# Interface edits in a minibinder for a bacterial MaoC-like dehydratase domain

The starting design was an 86-residue minibinder that lay with its first strand paired against a strand of the target, a bacterial protein containing an N-terminal MaoC-like dehydratase domain.

Target sequence: MTSNNSESINYETLSSGDIVSKRSYVIDEKIVNDYLLSTQDTNSKKLTSSIPSMIIAALGLRGVVNDLKIPGGTLHVGQEISFTSSVSIGETLQCEAHLISNTVRKDWRFISVGIKVRNKNNTLIMEGKSSIMLPA

Starting sequence: MLRIRTEYDPDDDILFVTLKDGDRIVKLRIDLSGDEPEVEILYKSDPDVKIEVKVSYITFGGFRITNVKIIFDDGDEYVVHRLLFR

The backbones of binder Leu2, Ile4, Thr6 and Tyr8 hydrogen-bonded to those of target Phe83, Ile81, Gln79 and Val77, respectively. Binder Phe60, Phe63, His81 and Leu83 rested against the target's helices, while binder Phe85 lay among target Val65, Ile70, Thr74, His76 and Ile132.

Each round edited the parent, meaning the best design up to that point. All structures and binding effects were computed, not measured, and may be mistaken.

## 1. Position 59

The binder received lysine in place of Thr59, whose backbone hydrogen-bonded to target Ser38. In this variant, the predicted interaction was preserved, and the parent stayed. Lysine only grazed Ser38, suggesting that the bond contributed little.

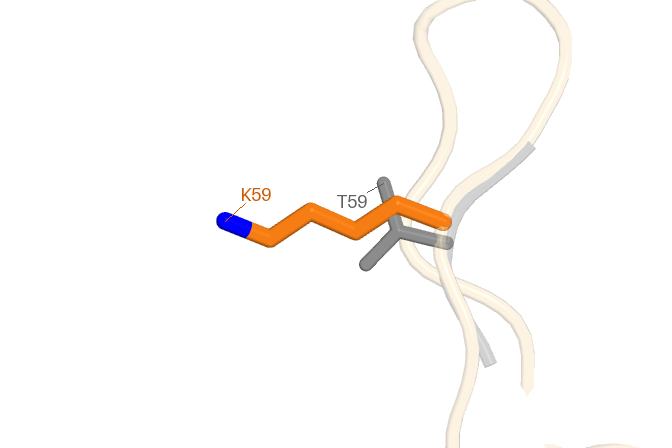
Lysine in place of binder Thr59; close-ups show old side chains in gray, new ones in orange and any target residues in blue. Each close-up shows one of several predicted models, with close polar atoms joined by dashes; the discussion ignores those that don't recur across predictions.

## 2. Position 3

Proline went in place of binder Arg3, which lay against target Ser82. Predicted affinity declined sharply from the parent, and the edit was discarded. The binder shifted, gaining contacts with target Tyr35, Gly73 and His76, but its Leu2 lost target Phe83 and its Ile4 lost target Met54. Proline restricts the backbone and lacks an amide hydrogen, so it probably distorted the pairing strand.

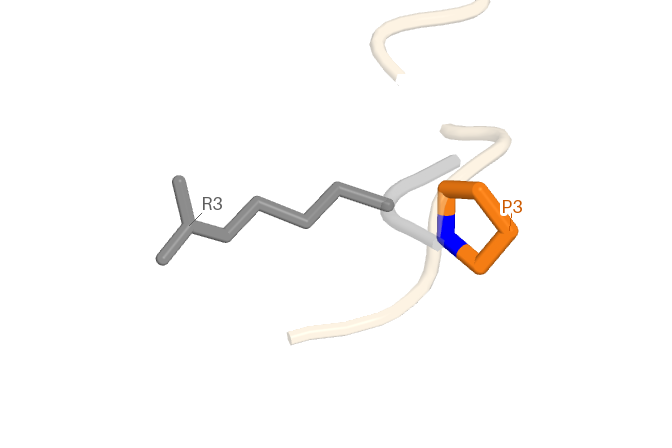
Proline in place of binder Arg3, with the old binder laid onto the new pose.

## 3. Position 5

Leucine was tried in place of binder Arg5, which formed a salt bridge with target Glu80. In a word, the prediction was neutral, and the parent remained. Leucine still touched Glu80, although binder Ile4 and Thr59 lost contacts. The charge pair appeared dispensable.

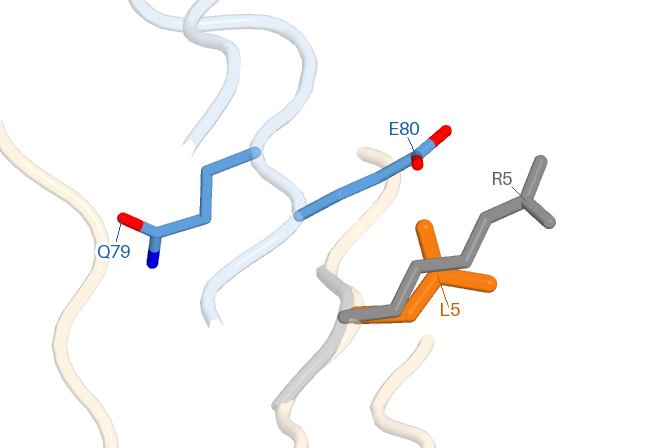
Leucine in place of binder Arg5, with target Gln79 and Glu80.

## 4. Positions 4 and 63

The binder took leucine in place of Ile4, which touched target Met54, and tyrosine in place of Phe63, which touched target Arg62 and Val65. For predicted binding, the pair was neutral and was not retained. Those contacts persisted, as might be expected of similar side chains, and tyrosine added a hydrogen bond to target Asn66.

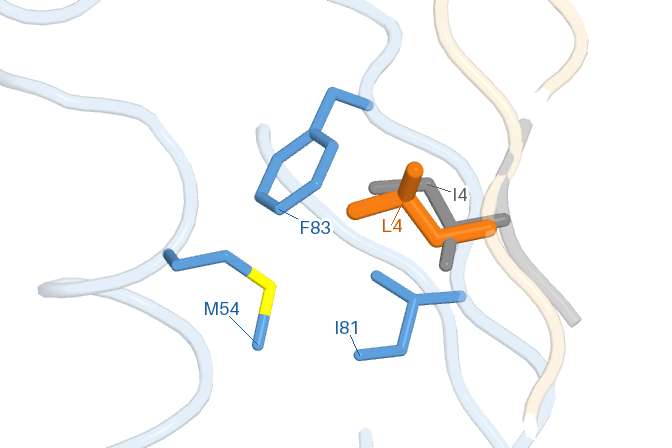
Leucine in place of binder Ile4, with target Met54, Ile81 and Phe83.

## 5. Positions 58 and 61

Valine went in place of binder Ile58, which contacted target Ser38, and leucine in place of binder Gly61, which grazed target Arg62. The variant brought no predicted gain or loss and was set aside. Valine met target Ser38 and Thr39, and leucine met target Ala58, Leu59 and Arg62. Why this added packing did not help was unclear.

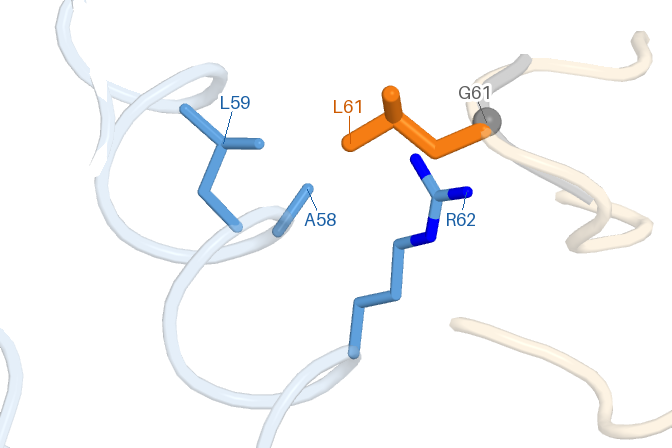
Leucine in place of binder Gly61, with target Ala58, Leu59 and Arg62.

## 6. Positions 6 and 34

The binder received serine in place of Thr6, which hydrogen-bonded to target Gln79, and aspartate in place of Gly34, a loop residue without lasting target contact. The modelled interaction was preserved, and the parent stood. Serine kept only the backbone bond, and binder Ile4 and Thr59 lost contacts. Threonine's side-chain bond seemed inessential.

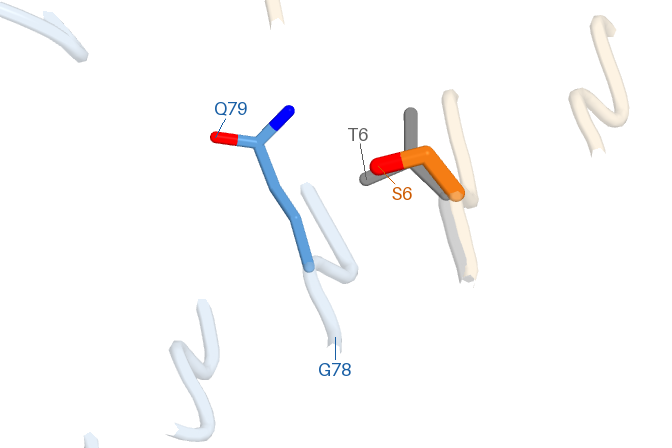
Serine in place of binder Thr6, with target Gly78 and Gln79.

## 7. Positions 61 and 79

Leucine in place of binder Gly61, near target Arg62, was combined with histidine in place of binder Val79, which scarcely reached target Tyr35 and Met54. Predicted affinity improved, and this variant became the parent. Leucine settled against target Ile31, Ala58 and Leu59, and histidine against target Thr39. The larger side chains plausibly filled gaps along the helices, but neither edit was tested alone.

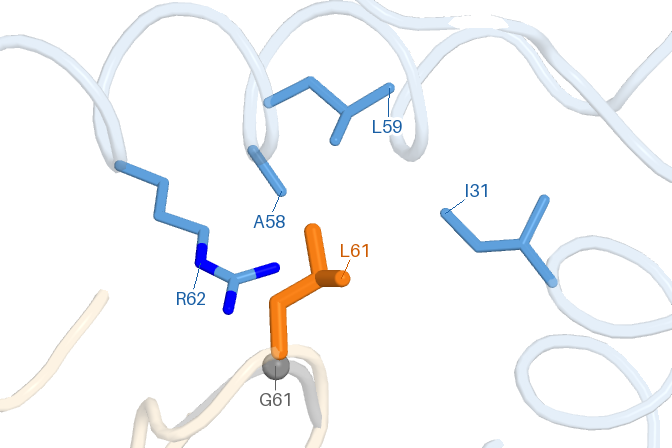
Leucine in place of binder Gly61, with target Ile31, Ala58, Leu59 and Arg62.

## 8. Position 83

Tyrosine went in place of binder Leu83, which touched target Leu61 and His76 and made a backbone hydrogen bond to the latter. The prediction, in a word, was better, and the edit was carried forward. Tyrosine kept those contacts and reached target Ala58, while binder Leu61 gained a backbone bond to target Arg62. The ring probably filled the space between target helix and strand more completely.

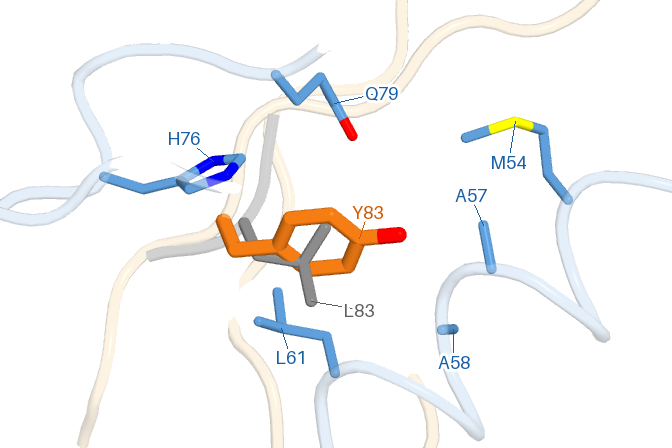
Tyrosine in place of binder Leu83, with target residues including Ala58, Leu61 and His76.

## 9. Positions 63 and 77

The binder took tyrosine in place of Phe63, which touched target Leu61, Arg62 and Val65, and glutamine in place of Glu77, near the like-charged target Asp41. For modelled binding, the edits were neutral, leaving the parent unchanged. Tyrosine hydrogen-bonded to the target helix backbone, and binder Lys69 formed a salt bridge with Asp41. Losing the Val65 contact and binder Leu61's backbone bond may have offset these gains.

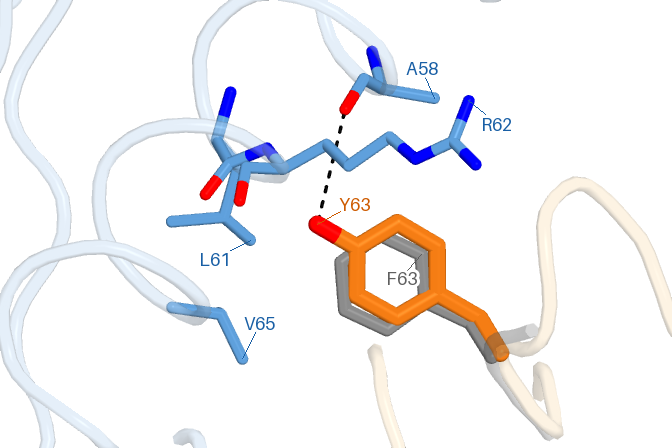
Tyrosine in place of binder Phe63, with target Ala58, Leu61, Arg62 and Val65.

## 10. Position 60

Tryptophan was tried in place of binder Phe60, which sat among target Ile31, Tyr35, Ile55 and Ala58. The variant showed neither gain nor loss in predicted binding and was not kept. Tryptophan additionally touched target Asp34 and hydrogen-bonded to the Ile31 backbone. Phenylalanine apparently covered this patch adequately.

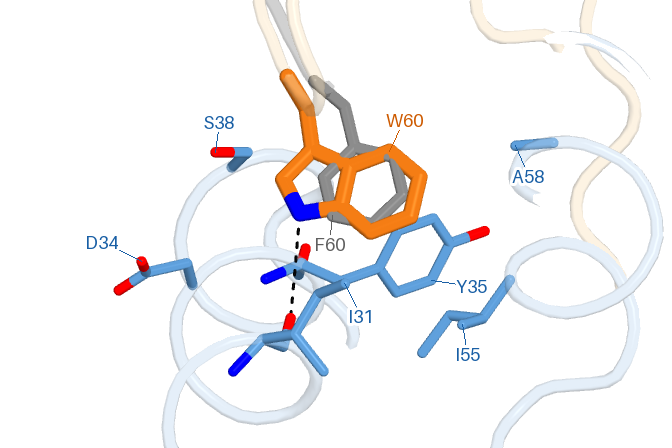
Tryptophan in place of binder Phe60, with target residues including Ile31, Asp34 and Tyr35.

## 11. Position 75

Threonine went in place of binder Gly75, which brushed target Asn43. In this variant, the computed interaction was preserved, and the parent stayed. Threonine's contact was equally marginal, consistent with a peripheral position.

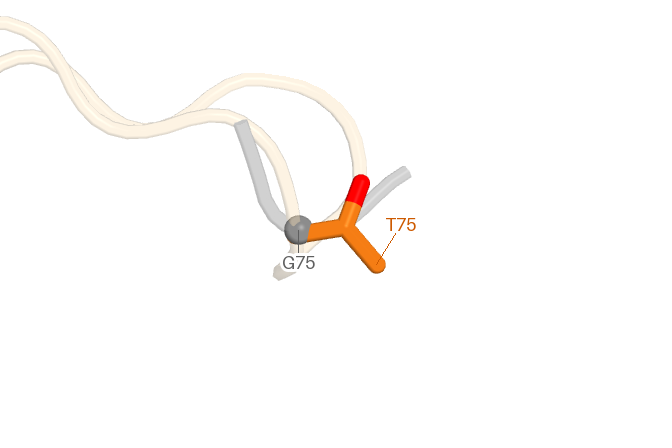
Threonine in place of binder Gly75.

## 12. Positions 2 and 60

The binder received phenylalanine in place of Leu2, which touched target Phe83, and tyrosine in place of Phe60, in the patch around target Tyr35. Predicted affinity did not depart appreciably from the parent, which was retained. Phenylalanine added target Ser53 and tyrosine bonded to the target Ile31 backbone, while binder Thr6 and Leu61 lost some packing. These changes may have balanced.

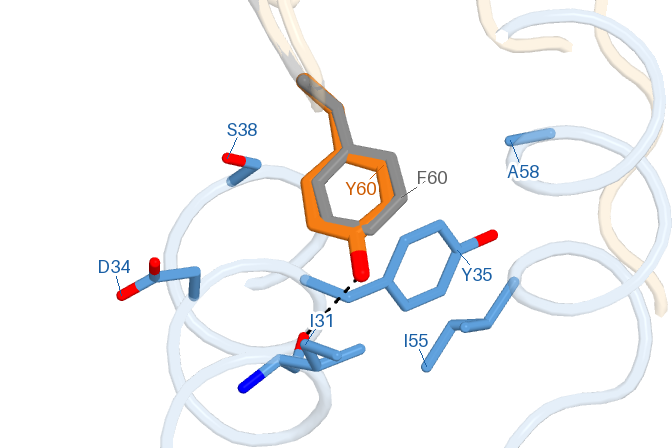
Tyrosine in place of binder Phe60, with target residues including Ile31, Asp34 and Tyr35.

## 13. Positions 2 and 63

Glycine went in place of binder Leu2, against target Phe83, and arginine in place of binder Phe63, against target Leu61, Arg62 and Val65. In a word, predicted binding was worse, and both edits were dropped. Glycine kept only the backbone bond, and arginine touched only Val65. Lost hydrophobic packing was a likely cause, though the two effects could not be separated.

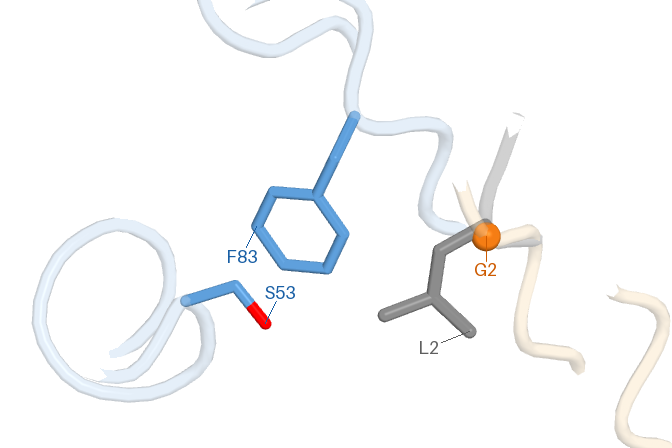
Glycine in place of binder Leu2, with target Ser53 and Phe83.

## 14. Position 6

Lysine was tried in place of binder Thr6, which packed against and hydrogen-bonded to target Gln79. For predicted binding, the edit was detrimental and was rejected. Lysine kept those contacts, but binder His81 and Tyr83 lost backbone bonds to target Gln79 and His76, respectively. The long, charged side chain may have crowded this part of the interface.

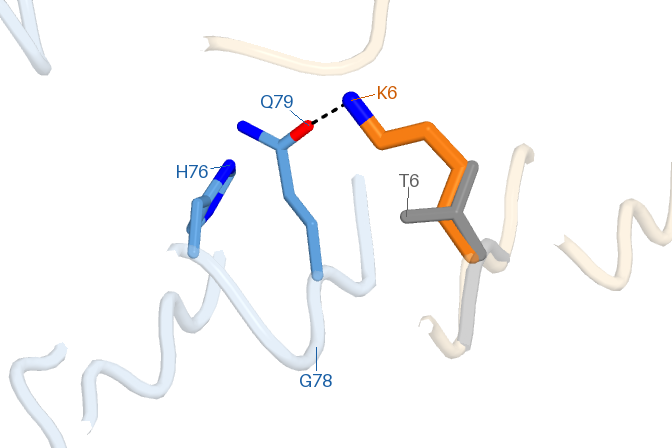
Lysine in place of binder Thr6, with target His76, Gly78 and Gln79.

## 15. Position 82

Serine went in place of binder Arg82, which hardly contacted target His76. The variant offered no predicted gain or loss, so the parent remained. Serine likewise only brushed His76, suggesting little role for this side chain.

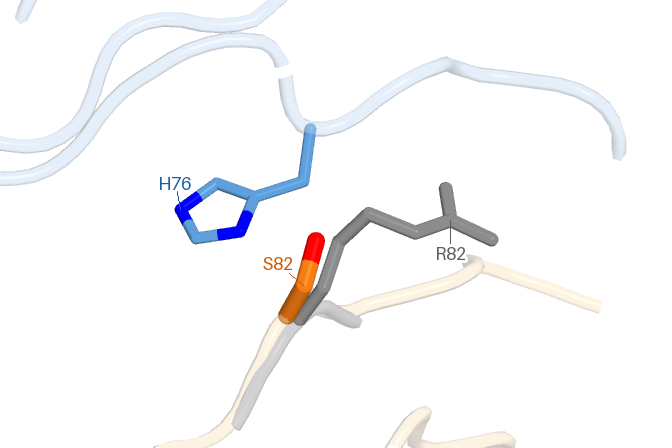
Serine in place of binder Arg82, with target His76.

## 16. Positions 59 and 79

The binder took glutamate in place of Thr59, which grazed target Ser38, and phenylalanine in place of His79, which touched target Thr39 and Asp41. The predicted interaction was preserved, and neither edit was adopted. Glutamate stayed marginal and phenylalanine kept Thr39, suggesting that histidine's polarity was unnecessary.

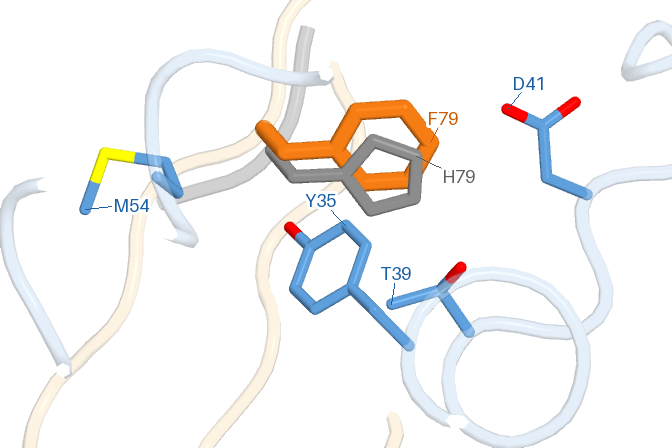
Phenylalanine in place of binder His79, with target Tyr35, Thr39, Asp41 and Met54.

## 17. Position 3

Lysine went in place of binder Arg3, which rested on target Ser82. Computed affinity stayed level with the parent, which was kept. Lysine made the same contact and, unlike proline, presumably suited the strand's geometry.

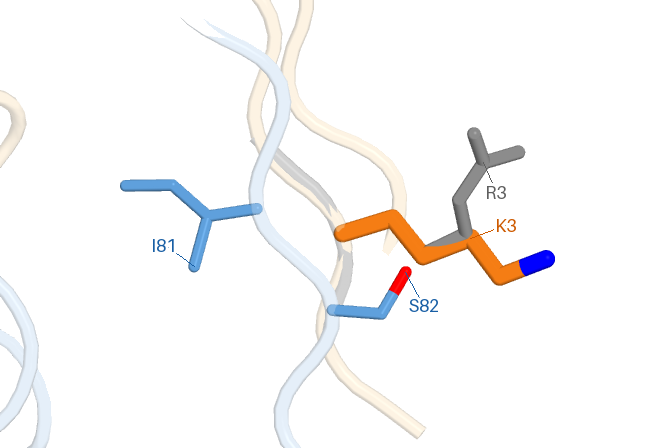
Lysine in place of binder Arg3, with target Ile81 and Ser82.

## 18. Positions 79 and 86

The binder received phenylalanine in place of His79, against target Thr39 and Asp41, and aspartate in place of Arg86, whose backbone bonded to target Gly72. For predicted binding, the pair was neutral, and the parent stood. Phenylalanine kept both contacts, while aspartate only skimmed Gly72, so the terminal bond seemed expendable.

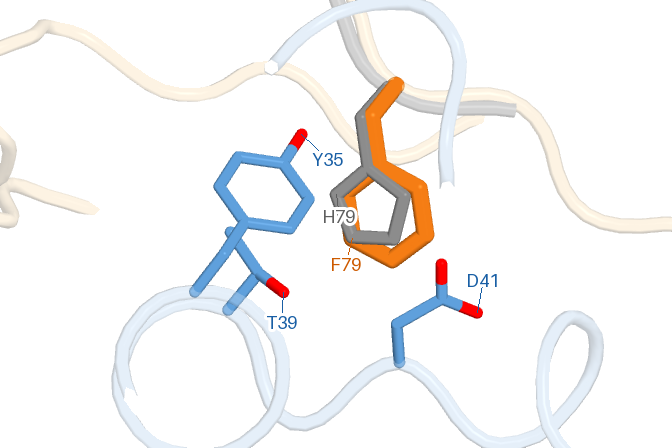
Phenylalanine in place of binder His79, with target Tyr35, Thr39 and Asp41.

## Final design and target preferences

The best design came from round 8 and carried leucine in place of Gly61, histidine in place of Val79 and tyrosine in place of Leu83. Its predicted binding was far better than that of the start, and its interface was modelled with confidence.

Final sequence: MLRIRTEYDPDDDILFVTLKDGDRIVKLRIDLSGDEPEVEILYKSDPDVKIEVKVSYITFLGFRITNVKIIFDDGDEYHVHRYLFR

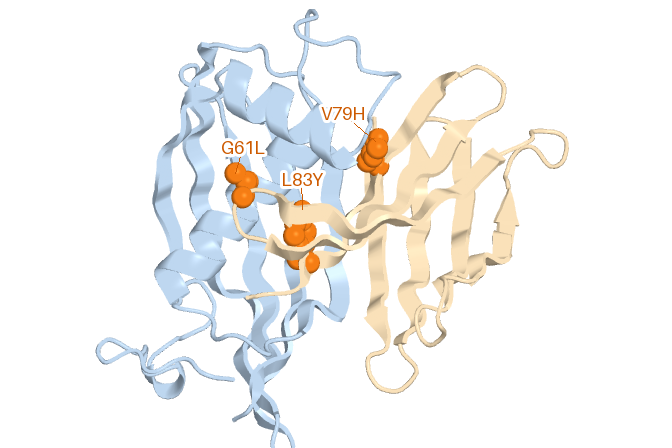
The final complex, with the target in pale blue, the binder in pale orange and side chains differing from the start as orange spheres.

The predictions favored an intact binder strand pairing through positions 2, 4, 6 and 8 with the target strand from Val77 to Phe83. Leucine or phenylalanine suited binder position 2, isoleucine or leucine position 4, and a small threonine or serine position 6.

Against the target's helices, they favored aromatic residues at binder positions 60 and 63, tyrosine at 83, and leucine at 61 together with a ring, histidine or phenylalanine, at 79. Binder His81 and Phe85 also made broad contacts but were never varied. Binder positions 5, 59, 75, 82 and 86 tolerated the edits tried, and extra hydrogen bonds from 60 or 63 brought no evident benefit.

The predictions argued against proline at binder position 3, lysine at 6, and giving up the hydrophobic side chains at 2 and 63 together.